Engineer: The target is the co-chaperone DjlA N-terminal domain-containing protein from Gammaproteobacteria.

Target sequence: MLTKISSFFQNLADDLTDNNTKKNSDEVTIELACAVLLCEVMRADGHFDQQEQAKLAVLLVEQFHLNEEEVKQIIDQALIQSEQATDFYRYTSKINKHFSIEQRISIVKQLWNMAYADGELASIEEHVIRKIGDLLQLRHAEYIQTKPRK

Starting minibinder sequence: SLFMEIRSAVSKGHFMFKQENPEISPDELRKMLIEEMLKMLDLIKDYYSKEELDIIRKYWEKELEKAKRRIAQ

A model of the two together, with the target as the first chain:
Amino acid sequence: MLTKISSFFQNLADDLTDNNTKKNSDEVTIELACAVLLCEVMRADGHFDQQEQAKLAVLLVEQFHLNEEEVKQIIDQALIQSEQATDFYRYTSKINKHFSIEQRISIVKQLWNMAYADGELASIEEHVIRKIGDLLQLRHAEYIQTKPRK
Amino acid sequence: SLFMEIRSAVSKGHFMFKQENPEISPDELRKMLIEEMLKMLDLIKDYYSKEELDIIRKYWEKELEKAKRRIAQ
């Protein structure tokens, strides 16, 4: 594992010092993109209260190991961007650029976990998750793999 | 900003390596990620201002100490 972590940061260093691949410094981070998509799933039935925001915070801490300041900032920004968003492409394109197909499958599994947090799934939440799966370029078999089993 | 890029990279690394190693302690993984990232700052020091790098180093050294304390508990 340590060798893989070292290689991960050496690749980052190459990216940060390479003038030929200038970073597009848009403000969309991976954790923000995931948080926005999770917000969209949870808002799909018209509700996103403090209890659901607390569940989102726990999930982000578990997946990204964020500290309290980081998770608050990301949730506040995700709420703003979720309400302003006209489509998901900005966020799914960021995820597609930075994650493998296996990691994108894992992200969609997390969307299902949030949608089932109350023990019930609204049909609108399923529709939103399917649309996100398409935008994350999951094949039909890969998308079906993400669904919870009974 | 460089600060935001690095924070996002640490978060992405945690997500990736937790998926590959589900049994790893979250605090141990965070410690390893921060330590390797701090080493990486030496690789880029000639490309960024010392002031910017010092702000980043100070922030993450504090986060490293928090992770070490959690591990020691």
């Amino acid at each position: 594992m340590l060798t893989k972590i070292s290689s991960f940061f050496q690749n980052l260093a190459d990216d940060l010092t390479d003038n030929n691949t200038k970073k597009n410094s848009d403000e969309v981070t991976i954790e923000l993109a995931c948080a926005v998509l999770l917000c969209e799933v949870m808002r799909a039935d018209g509700h996103f209260d403090q209890q659901e925001q607390a569940k989102l915070a726990v999930l982000l801490v578990e997946q990204f190991h964020l500290n309290e300041e980081e998770v608050k900032q990301i949730i506040d920004q995700a709420l703003i961007q979720s309400e302003q968003a006209t489509d998901f492409y900005r966020y799914t394109s960021k995820i597609n650029k930075h994650f493998s197909i296996e990691q994108r499958i894992s992200i969609v599994k997390q969307l299902w976990n949030m949608a089932y947090a109350d023990g019930e799934l609204a049909s609108i939440e399923e529709h939103v998750i399917r649309k996100i799966g398409d935008l994350l370029q999951l094949r039909h078999a890969e998308y079906i793999q993400t669904k919870p089993r009974k | 900003s460089l600060f935001m890029e690095i924070r996002s990279a640490v978060s992405k690394g945690h997500f990736m390596f937790k998926q590959e190693n589900p049994e790893i302690s979250p605090d141990e993984l965070r410690k390893m990620l921060i330590e390797e990232m701090l080493k990486m700052l030496d690789l880029i020091k000639d490309y960024y201002s010392k002031e910017e790098l010092d702000i980043i180093r100070k922030y993450w050294e504090k986060e490293l100490e928090k992770a070490k304390r959690r591990i020691a508990q």

Analyst: All structures and binding effects here are predictions, not measurements.

Engineer: Is a candidate with binder mutations R30A and E63N worth synthesizing if my goal is tighter binding?

Analyst: Probably not; predicted binding looks unchanged, so the starting design remains the template we build on. In helix 2, alanine still touches target H65 but loses arginine's hydrogen bond to its backbone. Binder R7 picks up that bond, which may compensate. Binder position 63, in helix 3, only grazes the target either way.

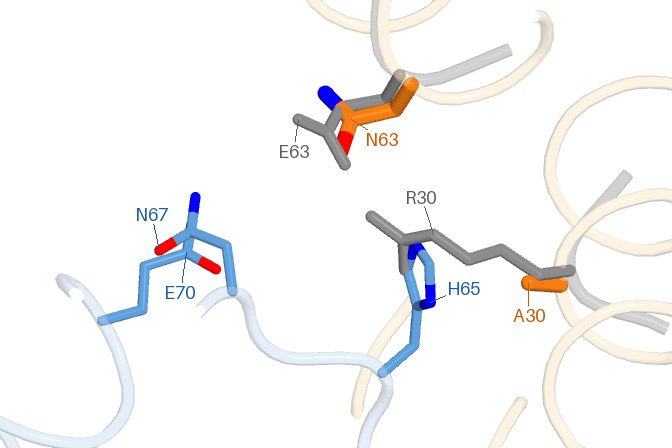
R30A and E63N near target H65, N67 and E70, with old side chains gray, new ones orange and target residues blue. Dashes in these pictures mark polar contacts in a single prediction; a bond that most other predictions lack is treated as absent in the text.

Engineer: Should I prioritize L33K when choosing which binders to make?

Analyst: No, deprioritize it; predicted binding falls sharply. Binder L33, in helix 2, rests against target I5 and F9, and with lysine the binder has no reliable placement. The likely problem is burying a charge against two hydrophobic side chains.

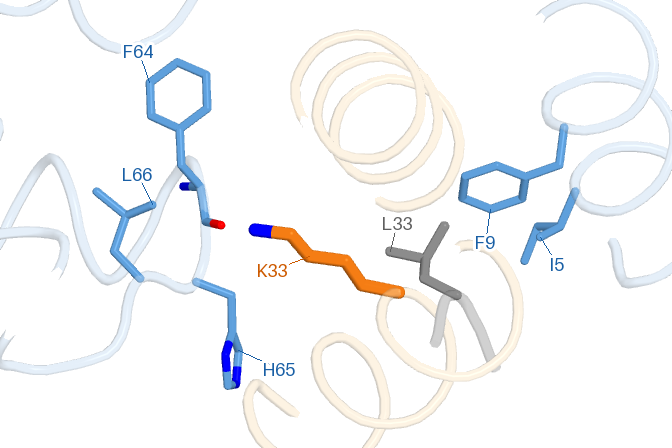
L33K laid onto the template's pose, with target I5, F9 and F64.

Engineer: What consequence does I24V have for binding?

Analyst: Essentially none is predicted, and the template stays. This binder loop residue touches target M1 as either isoleucine or valine, so the extra carbon seems dispensable.

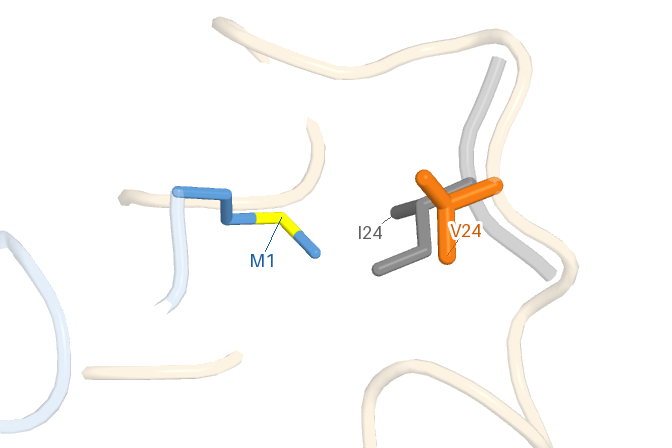
I24V beside target M1.

Engineer: Is R30Y an improvement or a regression over the template?

Analyst: A predicted improvement, and it becomes the template. Tyrosine gives up the hydrogen bond to the backbone of target H65 but still lies against that residue, and an aromatic ring may suit the histidine better than a flexible arginine does. Binder R7 takes over the backbone bond and binder H14 gains contact with target Q63, although some contacts elsewhere disappear.

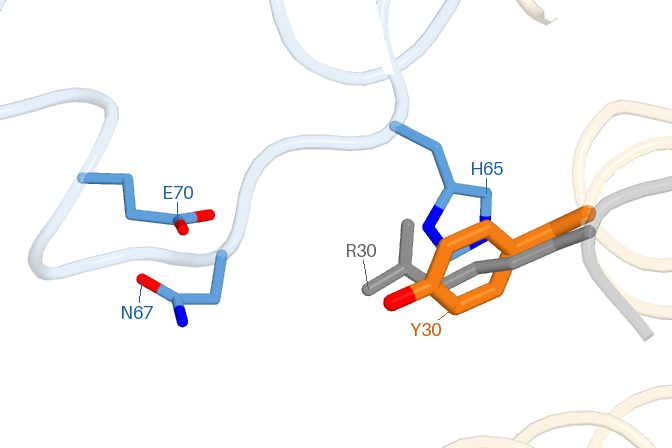
R30Y with target H65, N67 and E70.

Engineer: Is S11I with Y30L worth making for tighter binding?

Analyst: No, it is predicted to bind far worse. Binder S11, in helix 1, sits against target F64, and binder Y30 against target H65. Neither replacement holds a stable contact, and the binder shifts, losing hydrogen bonds to the target backbone at Q63 and H65. Branched isoleucine may crowd the serine's space, but the two mutations cannot be separated here.

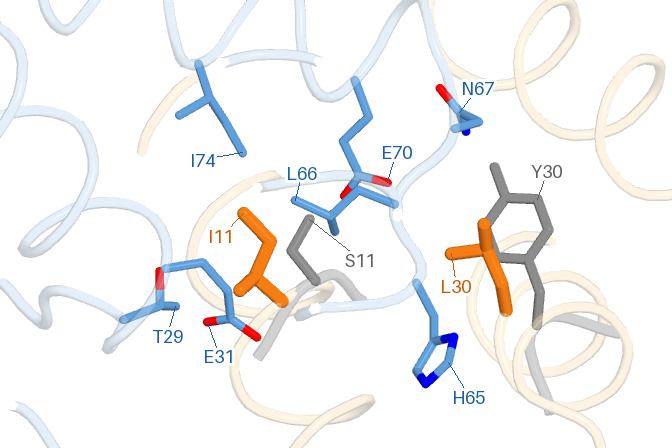
S11I and Y30L with target T29, E31, H65 and L66.

Engineer: Does M37V deserve priority?

Analyst: No, predicted binding falls, so the template keeps methionine. Both side chains reach target F9 from helix 2. Elsewhere, binder E36 gains contact with target S6 while binder I44 loses target L16. The shorter valine may alter how the helix settles, though the contacts offer no clear explanation.

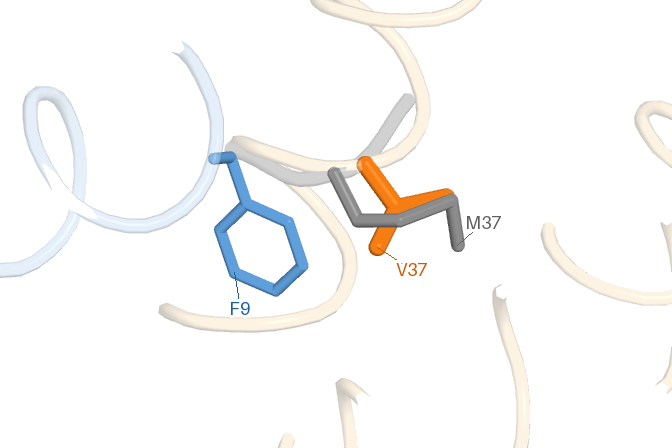
M37V beside target F9.

Engineer: What does E5R do to binding?

Analyst: Predicted binding is about the same, and the template is unchanged. Glutamate and arginine both lean on target L16 from helix 1. Since reversing the charge matters so little, that contact probably uses the side chain's hydrocarbon portion.

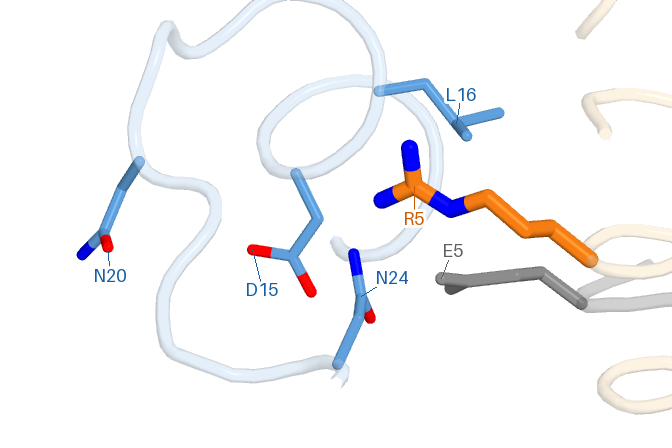
E5R with target D15, L16, N20 and N24.

Engineer: Is the combination of E5T, Y30K and L43R an improvement or a regression?

Analyst: A large predicted regression. Threonine only brushes target L16, and lysine loses the contact tyrosine makes with target H65. In helix 2, binder position 43 trades packing against target A13 for a hydrogen bond to target Q10. The binder shifts and loses its bonds to the target backbone at Q63 and H65. No single mutation can take the blame.

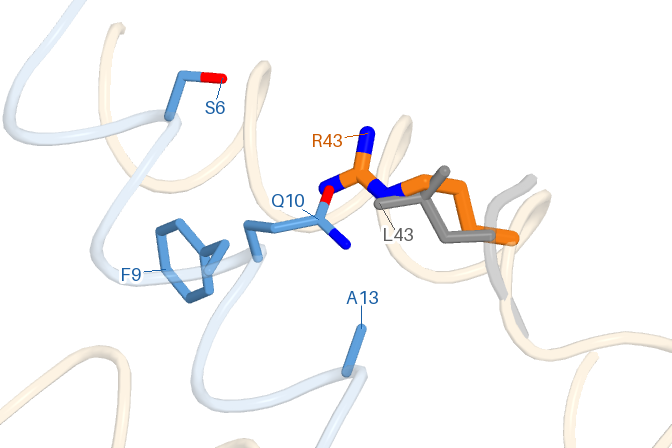
L43R with target S6, F9, Q10 and A13.

Engineer: Would a candidate carrying V10E, S11N and P26A be worth synthesizing?

Analyst: No, it is expected to bind far worse. In the template, binder V10 and S11 in helix 1 meet target F9 and F64 respectively, and binder P26 in helix 2 meets target E62. The candidate has no dependable bound arrangement. A carboxylate beside target F9 is a plausible cause, but either other mutation could contribute.

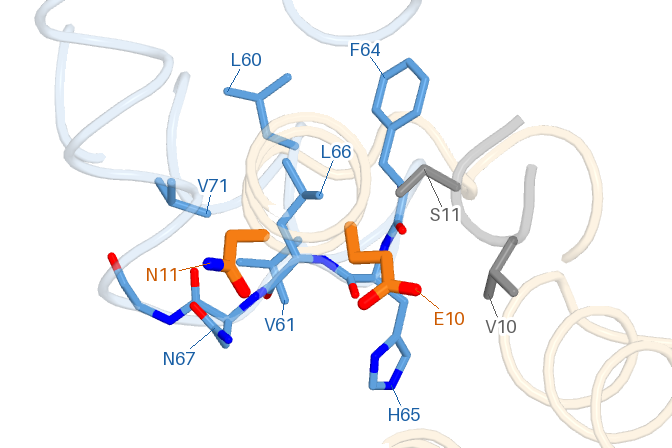
S11N and V10E laid onto the template's pose, with target F64, H65 and L66.

Engineer: Should I prioritize H14F together with F17Y and K18A?

Analyst: No, predicted binding drops steeply. All three lie in helix 1. Binder H14 contacts target Q63, F64 and H65, binder F17 nestles against target K4, I5 and F8, and binder K18 hardly reaches the target. After the mutations, the binder's position is uncertain. Tyrosine's hydroxyl might fit poorly in the largely nonpolar site, but this candidate does not isolate it.

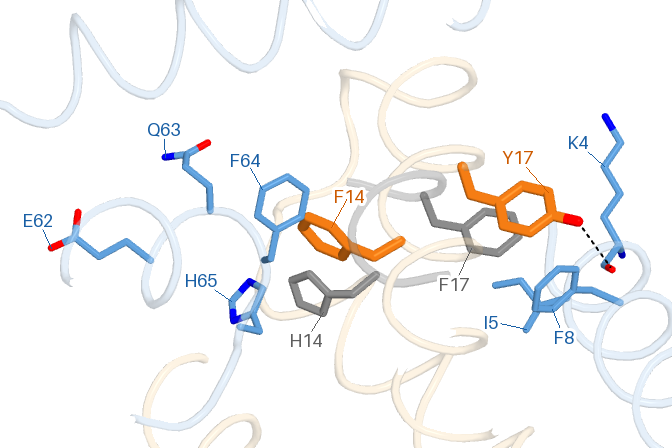
F17Y and H14F with target K4, I5, F8, Q63, F64 and H65.

Engineer: What consequence do F17W and E20Y have?

Analyst: Modelled binding becomes much weaker. Tryptophan keeps phenylalanine's partners and adds target M1. Further along helix 1, tyrosine gives up binder E20's salt bridge with target K4 and merely skims target E102 and Q103. Binder R7 also loses its bond to target H65. The missing charge pair, the bulkier ring or both could be responsible.

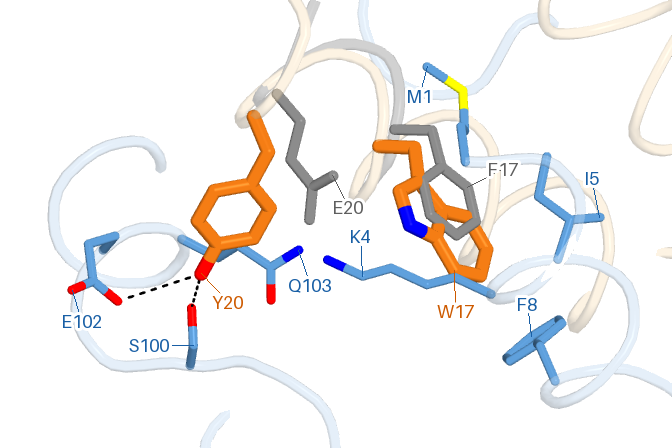
F17W and E20Y with target M1, K4, I5, F8, E102 and Q103.

Engineer: Are E5R, K12Q and H14F together an improvement or a regression?

Analyst: A predicted improvement, and all three helix 1 mutations enter the template. Binder R5 keeps the contact with target L16. Where lysine touches target I30 and F99, glutamine touches target F8, I30 and H98 and hydrogen-bonds to that histidine. Binder F14 loses a hydrogen bond to the backbone of target Q63 but still covers target Q63, F64 and H65. Binder S8 also gains a bond to target E31.

E5R alone looks neutral, so the gain plausibly comes from the other two, perhaps because an uncharged amide and a nonpolar ring suit these partly hydrophobic surfaces. It also suggests that H14F by itself does not explain the loss seen with F17Y and K18A.

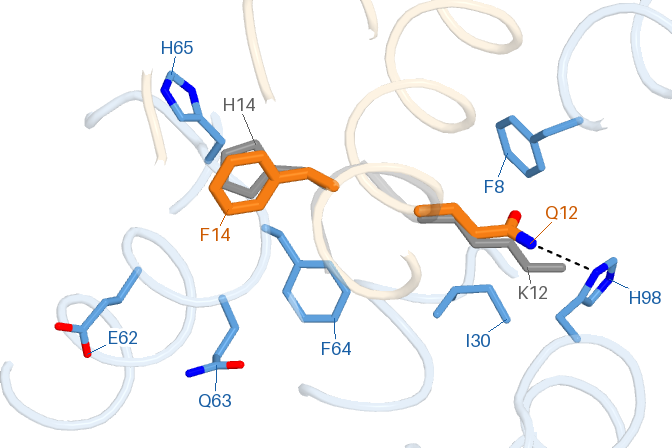
H14F and K12Q with target F8, I30, Q63, F64, H65 and H98.

Engineer: Is F14Y with F15H and M37E worth making if I want tighter binding?

Analyst: No, it is predicted to bind far worse. Binder F15, in helix 1, sits among target Q63, F64, F99 and I107, whereas histidine only grazes target S100. The binder moves, and its Y14 finds no lasting contact. Binder E37 still touches target F9, now placing a charge by the ring. Each mutation adds polarity at a hydrophobic contact, which probably explains their combined cost.

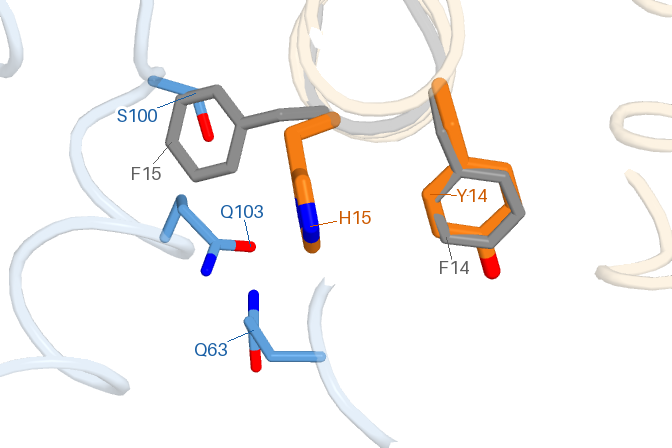
F15H and F14Y with target Q63, S100 and Q103, the old binder laid onto the new pose.

Engineer: Should Y48W go high on my list?

Analyst: No particular reason; predicted binding is unchanged, and the template keeps tyrosine. From this binder loop, either ring touches target L16 and hydrogen-bonds to its backbone. Tryptophan also reaches target K22, but binder R7 and V10 lose contact with target E70 and F9 respectively, so gains and losses may cancel.

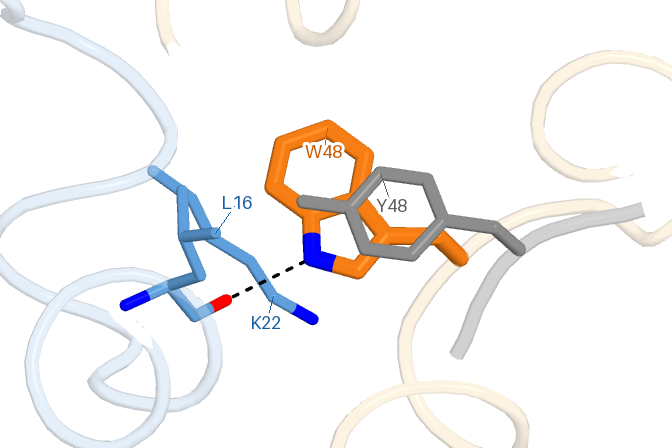
Y48W with target L16 and K22.

Engineer: How do S11N, L33Y and R70P affect binding?

Analyst: It becomes much weaker in the prediction, with no trustworthy placement of the binder. In the template, binder S11 hydrogen-bonds to the backbone of target F64, and binder L33 fits against target I5 and F9. Larger residues could crowd either site. Binder R70 scarcely meets target H65, but proline there could disrupt helix 3. Their separate effects are unknown.

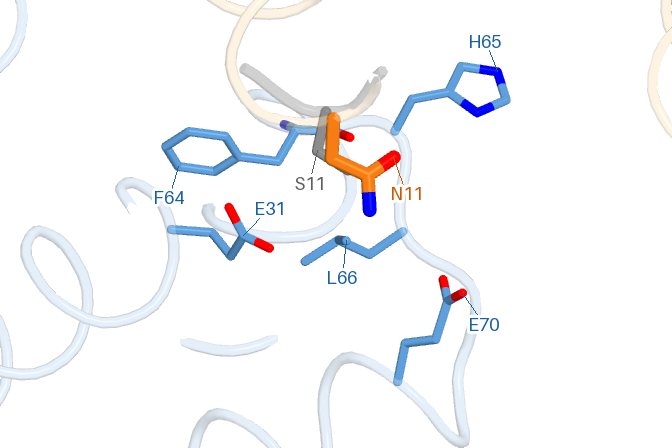
S11N laid onto the template's pose, with target E31, F64, H65 and L66.

Engineer: Is Q12R with F15V an improvement or a regression over the template?

Analyst: A large regression in predicted binding. Arginine stays against target I30 and H98 but loses glutamine's hydrogen bond and its contact with target F8. Valine still touches target F64 and F99 but no longer reaches target I107, so it may underfill that pocket. New hydrogen bonds to target H65, N67 and E70 apparently do not make up for the pair.

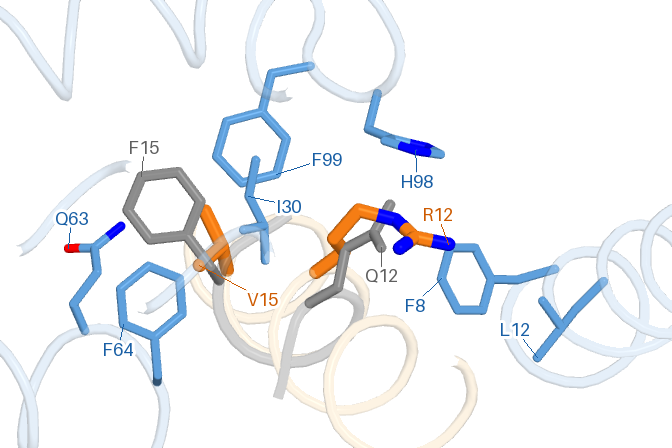
F15V and Q12R with target F8, I30, F64, H98 and F99.

Engineer: Is the candidate with M37V and Y48L worth synthesizing?

Analyst: Yes, likely worth it; predicted binding improves, and it becomes the template. Valine keeps the contact with target F9, while leucine loses tyrosine's packing and hydrogen bond at target L16 and finds no stable partner. The contacts do not explain the gain. M37V alone is unfavorable on an earlier template, so the difference may lie in Y48L, the pairing or the intervening mutations.

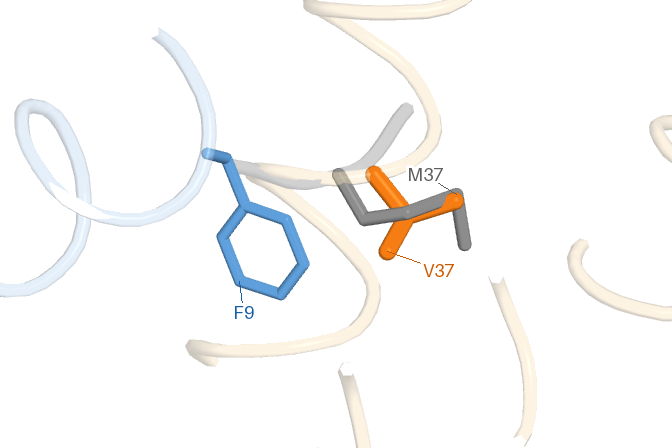
M37V next to target F9.

Engineer: Should I prioritize Q12T?

Analyst: No, deprioritize it; predicted binding falls. Binder Q12 spans target F8, I30, H98 and F99 in this template, and threonine retains only F8. It is probably too short to bridge that site.

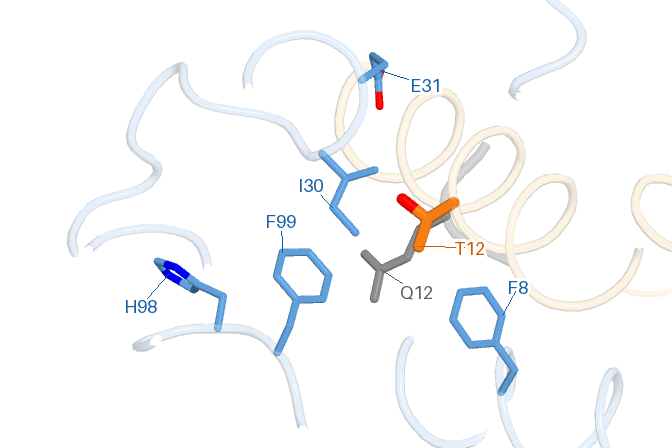
Q12T with target F8, I30, H98 and F99.

Engineer: What consequence do Q12P, Y30R and V37M have together?

Analyst: Predicted binding becomes far weaker, and no reliable complex emerges. Two mutations restore starting residues at the contacts with target H65 and F9. Both are compatible with a bound pose in the starting design, so suspicion falls on proline, although it is not isolated. It removes glutamine's reach across target F8, I30, H98 and F99 and probably distorts helix 1.

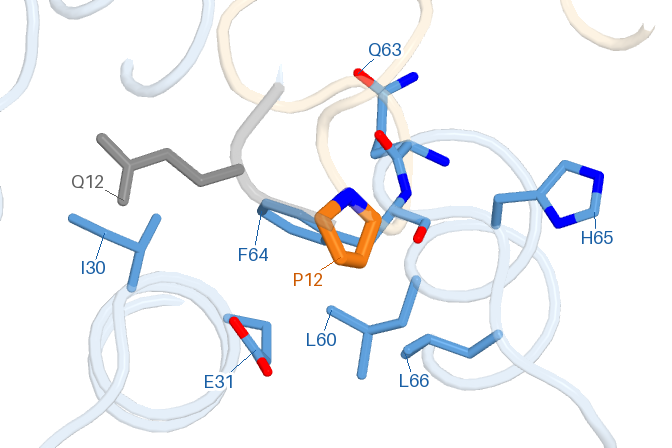
Q12P laid onto the template's pose, with target I30, E31, Q63 and F64.

Engineer: Which design comes out best overall?

Analyst: The template carrying E5R, K12Q, H14F, R30Y, M37V and Y48L. It is predicted to bind far better than the starting design, with a confidently modelled interface.

Its sequence is: SLFMRIRSAVSQGFFMFKQENPEISPDELYKMLIEEVLKMLDLIKDYLSKEELDIIRKYWEKELEKAKRRIAQ

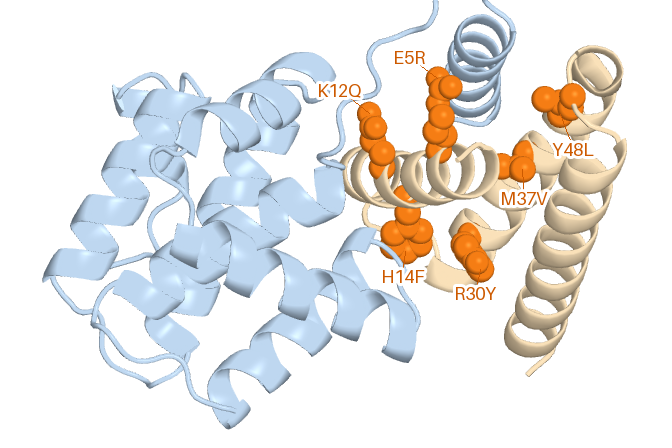
The whole final complex, with the target pale blue, the binder pale orange and side chains that differ from the start as orange spheres.

Engineer: What does this target want from a binder?

Analyst: The predictions favor a largely hydrophobic face on helices 1 and 2. Binder F15 fills the site formed by target F64, F99 and I107, while binder F14 and Y30 set aromatic rings against target H65. Binder V10, F17, L33, V37 and M40 cover the target helix bearing I5, F8, F9 and L12.

They also favor a few well-placed polar residues on the binder: small S11 bonding to the backbone of target F64, long, uncharged Q12 reaching from target F8 to H98, and E20 pairing with target K4. Binder positions 5, 24 and 48 are more forgiving, and the choice between methionine and valine at 37 depends on context.

The clearest things to avoid are lysine at binder position 33 and shortening 12 to threonine. On the less direct evidence of combined mutations, the predictions also disfavor charge against target F9, larger residues at binder positions 11 and 17, a smaller or more polar one at 15, loss of the salt bridge at 20, and new prolines within the helices.